# Mutating a minibinder against dihydrofolate reductase

The target is an actinomycete dihydrofolate reductase: MSVGLIWAQTLDGVIGADSTIPWRLPEDLAHFKATTLGHPVVMGRRTWDSLPPRFRPLPGRRNIVLTRDASWTADGAERAASLSGALASAPDAWVIGGGEIYRAAMEFAARLSVTEIDVQVTGDTYAPALDGGWRVAEEGDWLTSVSGLRYRMLEYVRSV

The starting binder has 81 residues: SKKWERIKFEKIKVEVPYKGKKIPVTVVLFFDPDDTSGTLDVIIYVDNPKLLKDEGFLDAAKKVLEDKLGVKIKQLAMPAR

Here is the predicted structure of the unmutated complex.
Amino acid sequence: MSVGLIWAQTLDGVIGADSTIPWRLPEDLAHFKATTLGHPVVMGRRTWDSLPPRFRPLPGRRNIVLTRDASWTADGAERAASLSGALASAPDAWVIGGGEIYRAAMEFAARLSVTEIDVQVTGDTYAPALDGGWRVAEEGDWLTSVSGLRYRMLEYVRSV
Amino acid sequence: SKKWERIKFEKIKVEVPYKGKKIPVTVVLFFDPDDTSGTLDVIIYVDNPKLLKDEGFLDAAKKVLEDKLGVKIKQLAMPAR
Repeated sequence: MSVGLIWAQTLDGVIGADSTIPWRLPEDLAHFKATTLGHPVVMGRRTWDSLPPRFRPLPGRRNIVLTRDASWTADGAERAASLSGALASAPDAWVIGGGEIYRAAMEFAARLSVTEIDVQVTGDTYAPALDGGWRVAEEGDWLTSVSGLRYRMLEYVRSV
Repeated sequence: SKKWERIKFEKIKVEVPYKGKKIPVTVVLFFDPDDTSGTLDVIIYVDNPKLLKDEGFLDAAKKVLEDKLGVKIKQLAMPAR
């Protein structure tokens, strides 16, 4: 299984949820697209509902939406009743949120793609805790966005 | 070897006429050297986030940008969150 989780967070751990977080980081959108394109993406229903109509589904990817509602359907989405079922059908998937789904997916994940942003914002959703089971496999340099924000990309893999 | 690092970005500001107002819009253009489609991906930012779910506004914004830039726009991306 090569399941990954991908998110962007402040240094304090606030993640980009489906709310109007005021940071602007177009480089992270480019990174997200480059990382996930050609892979299935797995998300909670609230994350699906937060996608703008023109990006629902995310193009060029299988969109798998977790919901217990057996009657739920949406054009361009596959419903999954459970996270373990979704990931069995999509062993190369990227989990794209939200916060509850990230926490549930951590036990299945082999890799994390994390964007850190040097900005202070008040948020209501936080990144999952990374305990001693994870190590940094790649640590990108701090870069300056066209928006002026400082950011870096990190990749984590499981500790041996 | 990181594909995303080869994407170039340019920021411009435009005004989009919509429902009798001129809406200021900040636009970030993505220039992907591997994209041969002849179309452009953009991200738009507006002060009123409800406009990002307003299809009439998105259509108006797309038209203004295509006229200004002389290219077709493949997708209007919203901010990541």

On the target, the site includes a helical stretch from Pro26 to Ala34, the nearby loop residue Arg24, a loop carrying Pro52, Arg54 and Phe55, and a patch around Val146. All structures and binding changes described here are computed predictions, not measurements. Each variant is made from, and compared with, the best design so far, called the parent.

1. Glu55Arg reverses a charge in the binder's second helix. The starting design has no reliable placement on the target, so the glutamate's contacts are unknown. Modeling suggests that the mutation loosens binding. The variant cannot be placed reliably either, leaving no contacts to explain the result.

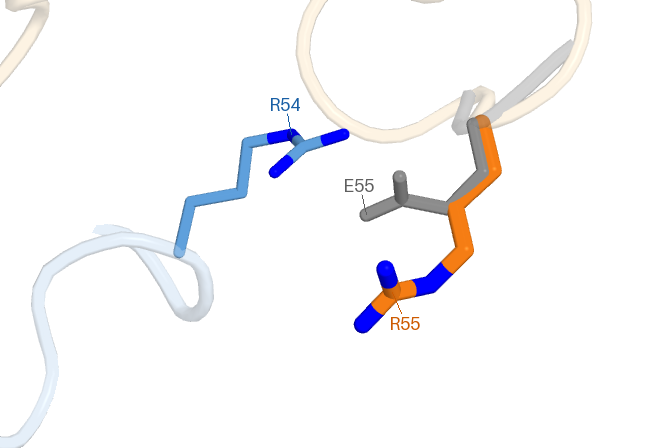
Glu55Arg near target Arg54, with the parent laid onto the variant's pose; the old side chain is gray, the new one orange and target residues blue. The close-ups each come from a single predicted structure, whose polar contacts are dashed; the discussion ignores those that don't recur across predictions.

2. Phe9Trp enlarges an aromatic residue in the binder's first strand, whose partners are likewise unknown. With this mutation, the binder is predicted to bind less strongly. Its position remains uncertain, so the cost cannot be traced to a particular contact.

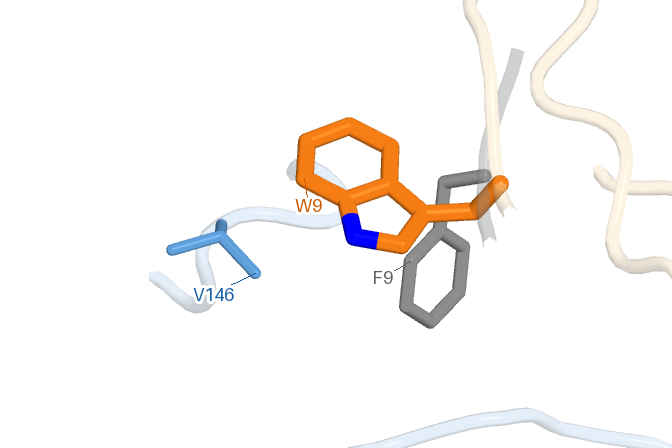
Phe9Trp near target Val146, with the parent laid onto the variant's pose.

3. Thr26Asp puts an acid in the binder's second strand, replacing a threonine with no assignable contacts. The binder is now predicted to bind far more readily, and this variant becomes the parent. The complex takes on a well-defined arrangement, with Asp26 forming a salt bridge to target Arg24. That charge pair probably helps fix the sheet against the site.

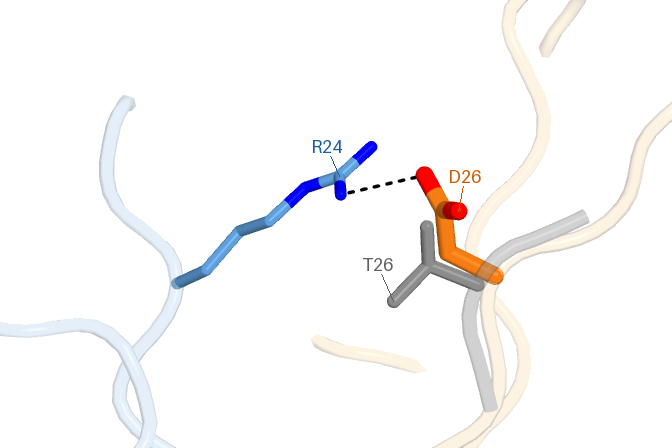
Thr26Asp with target Arg24.

4. Phe9Met replaces the binder ring that now rests against target Pro26, Glu27, Ala30 and Val146. Binding is expected to stay about the same, and the parent is kept. Methionine retains only the Pro26 and Glu27 contacts, while binder Phe30 picks up target Pro26, which may compensate.

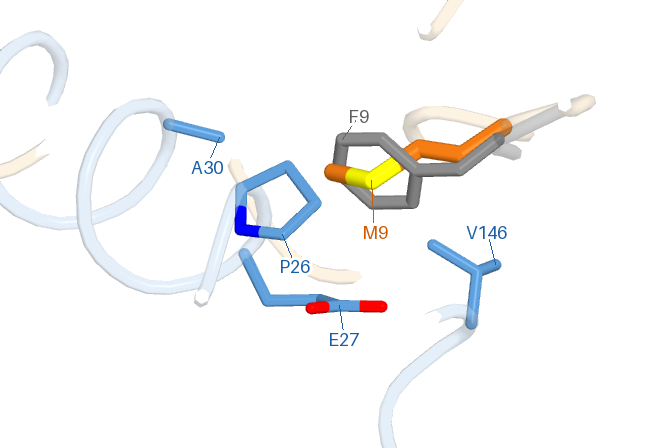
Phe9Met with target Pro26, Glu27, Ala30 and Val146.

5. Asp41Arg, in the binder's third strand, replaces the salt-bridge partner of target Lys33. The model suggests that this greatly loosens binding. The variant has no dependable placement, plausibly because an attraction has become a repulsion between two positive side chains.

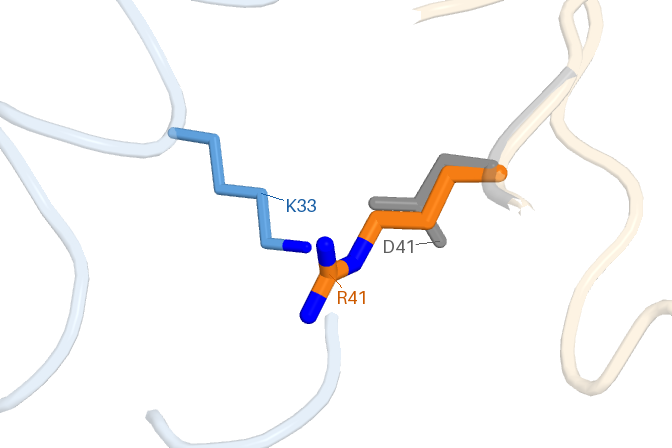
Asp41Arg near target Lys33, with the variant laid onto the parent's pose.

6. Val28Ser and Glu55Tyr come together. Binder Val28, in the second strand, touches target Pro26, while Glu55 lies along target Arg54 and pairs with its charge. So mutated, the binder is predicted to bind much less strongly, and it loses its defined position. Removing either the nonpolar contact or the salt bridge could hurt, and this variant cannot separate them.

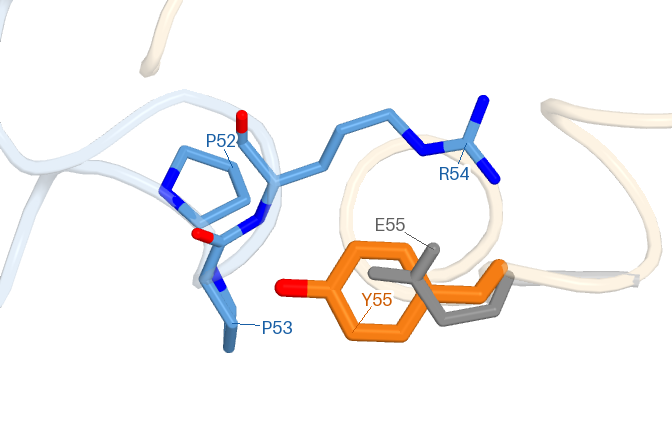
Glu55Tyr near target Pro52, Pro53 and Arg54, with the variant laid onto the parent's pose.

7. Lys53Asp and Lys62Glu turn two binder lysines into acids. Lys53, in the first helix, leans on target Pro52, and Lys62, in the second, has no lasting contact. The binder now engages the target more readily in the prediction, and both mutations carry forward. Glu62 forms a salt bridge with target Arg54, whereas Asp53 only grazes target Pro52 and Pro53. Binder Leu52 also gains target Pro52 and Phe55, and binder Met78 reaches target Leu51. The new bridge is a plausible cause, but neither mutation is tested alone.

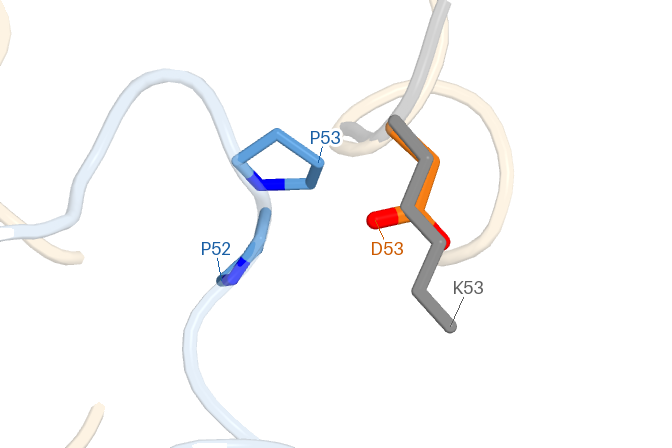
Lys53Asp with target Pro52 and Pro53.

8. Val28Ala trims the binder side chain that sits against target Pro26. With it introduced, binding is expected to weaken. Alanine still reaches the proline, but binder Gln75 loses target Pro59 and binder Leu76 loses target Phe55. Valine's bulk may help seat the whole sheet.

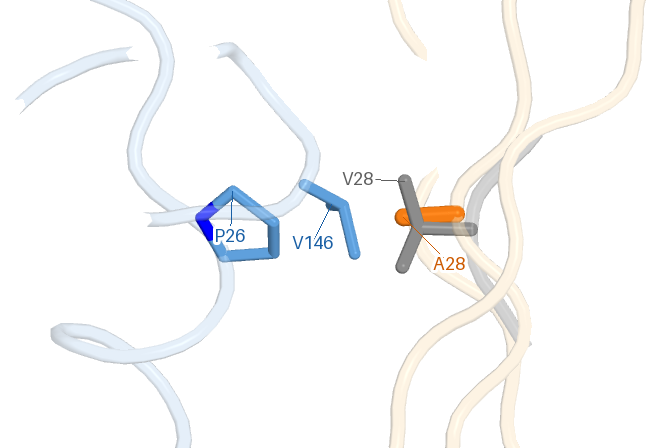
Val28Ala with target Pro26 and Val146.

9. Tyr45Glu replaces a ring in the binder's third strand that lies against target Arg24. The modeled complex points to much looser binding. Glu45 keeps that contact and adds a salt bridge, but binder Asp26 loses its own bridge to the same arginine. Binder Lys11 also loses a hydrogen bond to the backbone of target Val146, and binder Leu52 leaves target Pro52, although binder Gln75 gains target Phe55. The new acid seems to compete with an existing pair and shift the interface.

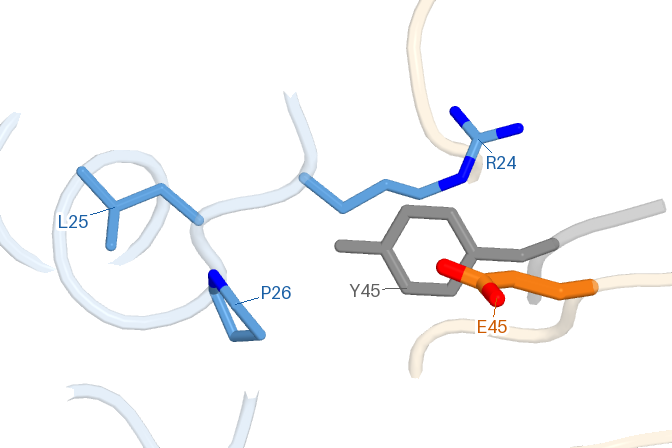
Tyr45Glu with target Arg24, Leu25 and Pro26.

10. Tyr45Phe removes only the hydroxyl from the same ring beside target Arg24. This binder is predicted to bind less strongly. Phenylalanine still meets the arginine, so the contacts do not explain the loss, though the comparison implies that the hydroxyl contributes.

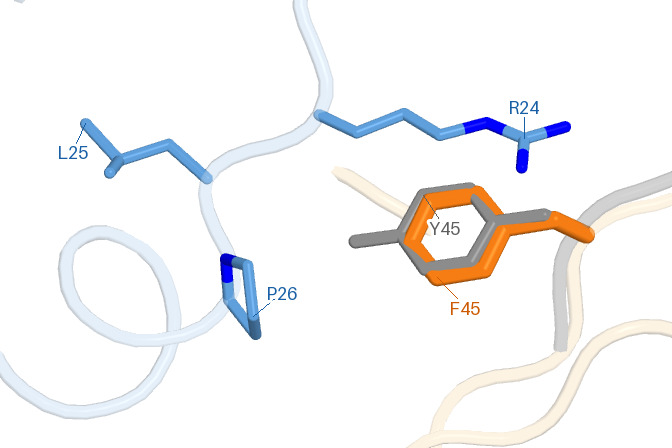
Tyr45Phe with target Arg24, Leu25 and Pro26.

11. Phe30Asp, in the binder's second strand, swaps a ring touching target Ala30 for a short acid. The modeled binder now binds less readily. Asp30 finds no steady partner, and the contacts of binder Gln75 with target Pro59 and binder Met78 with target Leu51 disappear. A charge is probably ill suited to this nonpolar part of the helix.

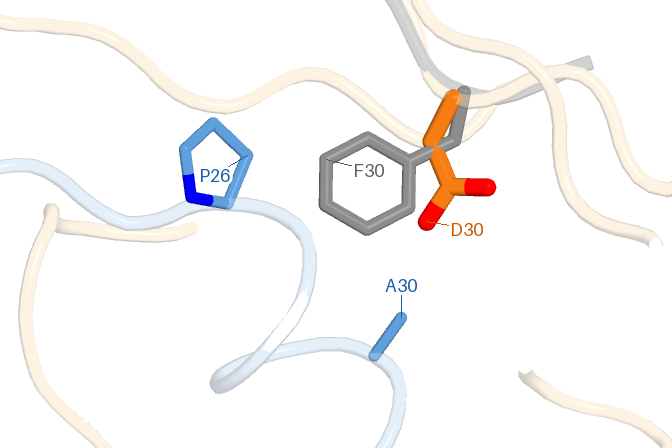
Phe30Asp with target Pro26 and Ala30.

12. Ala77Ser adds a hydroxyl in the binder's fourth strand, where alanine only brushes target Leu29 and Phe55. Predicted binding stays about the same, and the parent is kept. Serine makes equally faint contact, probably being too short to do more, and binder Met78 lets go of target Leu51 at no evident cost.

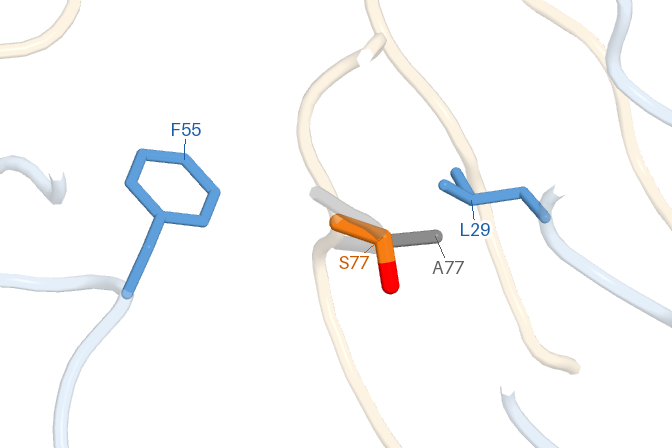
Ala77Ser with target Leu29 and Phe55.

13. Leu52Tyr changes a residue in the binder's first helix that rests on target Pro52 and Phe55. The modeled complex suggests tighter binding, and the variant becomes the parent. Tyrosine keeps both partners, and its flat ring may suit proline and phenylalanine better than a branched chain does. Elsewhere, binder Gln75 gains a hydrogen bond to target Lys33, while binder Leu76 and Met78 lose target Phe55 and Leu51, respectively.

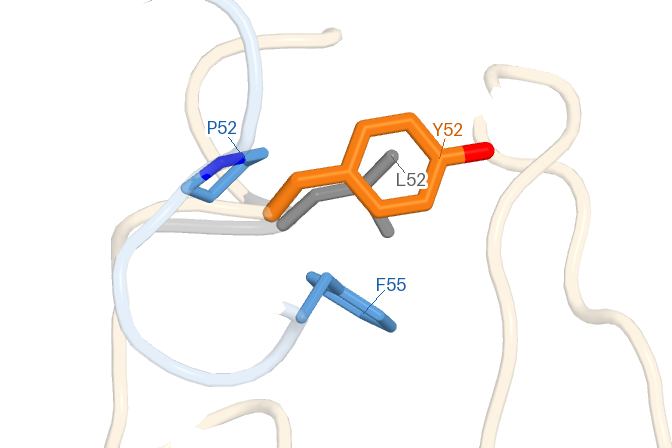
Leu52Tyr with target Pro52 and Phe55.

14. Asp53Trp puts a large ring where the binder's aspartate now contacts target Pro52. The variant is predicted to bind about as strongly as the parent, which is retained. Tryptophan spreads over target Ser50, Leu51, Pro52 and Pro53, but binder Phe30 loses target Leu29. Wider contact on the loop may be offset at the helix.

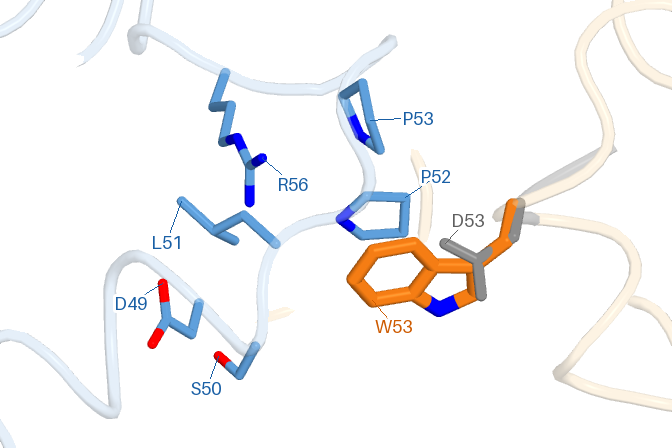
Asp53Trp with target Ser50, Leu51, Pro52, Pro53 and neighboring residues.

15. Ala77His enlarges the binder alanine that scarcely reaches target Leu29 and Phe55. The binder is now computed to bind more readily, and the mutation carries forward. Histidine settles against target Leu29 and binder Leu76 regains target Phe55, though binder Trp4 loses target Ala30. The ring likely fills a gap that alanine and serine leave open.

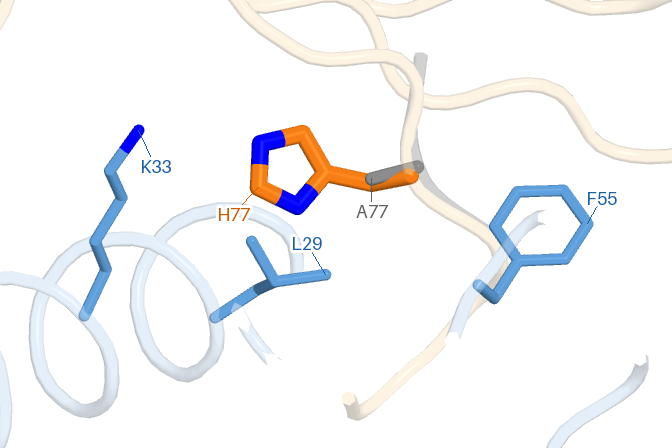
Ala77His with target Leu29, Lys33 and Phe55.

16. Leu58Arg and Met78Arg place charges at two nonpolar binder positions. Leu58, in the second helix, contacts target Arg54 and Phe55, while Met78, in a loop, contacts target Pro52 and Phe55. With both introduced, binding is expected to weaken sharply, and no reliable arrangement remains. Lost hydrophobic packing and repulsion from target Arg54 are plausible causes, but each mutation's share is unknown.

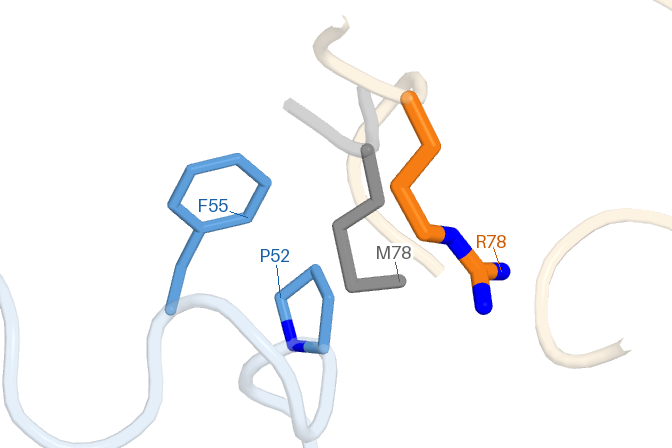
Met78Arg with target Pro52 and Phe55.

17. Phe30Gln puts a neutral amide in place of the binder ring that now covers target Leu29 and Ala30. The model suggests essentially unchanged binding, so the parent stays. Glutamine only skims those residues, while binder Trp4 gains target Glu27 and Ala30. The ring thus seems dispensable, and aspartate's earlier penalty may reflect its charge or shortness, though the parents differ.

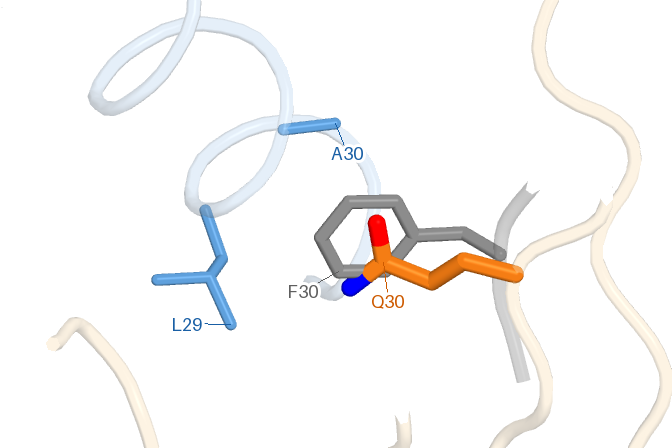
Phe30Gln with target Leu29 and Ala30.

The best design is variant 15, carrying Thr26Asp, Leu52Tyr, Lys53Asp, Lys62Glu and Ala77His. It is predicted to bind far better than the start, with a confidently modeled interface.

Its sequence is: SKKWERIKFEKIKVEVPYKGKKIPVDVVLFFDPDDTSGTLDVIIYVDNPKLYDDEGFLDAAEKVLEDKLGVKIKQLHMPAR

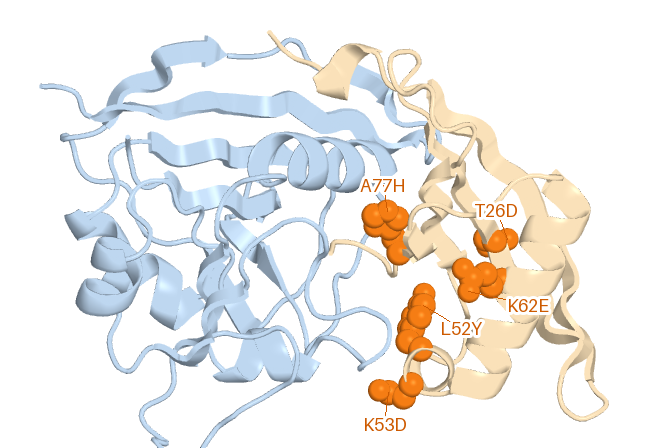
The final complex, with the target pale blue, the binder pale orange and side chains that differ from the start as orange spheres.

The predictions favor a binder that meets this target's basic residues with acids: Asp26 for target Arg24, Asp41 for target Lys33, and Glu55, Asp59 and Glu62 around target Arg54. Alongside these pairs, they favor valine at binder position 28 against target Pro26, tyrosine at 45 against target Arg24, and a side chain with histidine's reach at 77 against target Leu29. Binder Tyr52, Leu58, Leu76 and Met78 supply aromatic and nonpolar packing around target Phe55. Binder Trp4 contacts target His31, Leu143, Tyr151 and Met153, and binder Lys11 bonds to the backbone of target Val146, but neither position is varied.

Some binder positions have latitude in the models, with methionine tolerated at 9, glutamine at 30 and tryptophan at 53. The predictions disfavor arginine at 41 or 55, arginines at 58 and 78 together, an acid at 30 or 45, phenylalanine at 45, a smaller residue at 28 and, in the starting design at least, tryptophan at 9.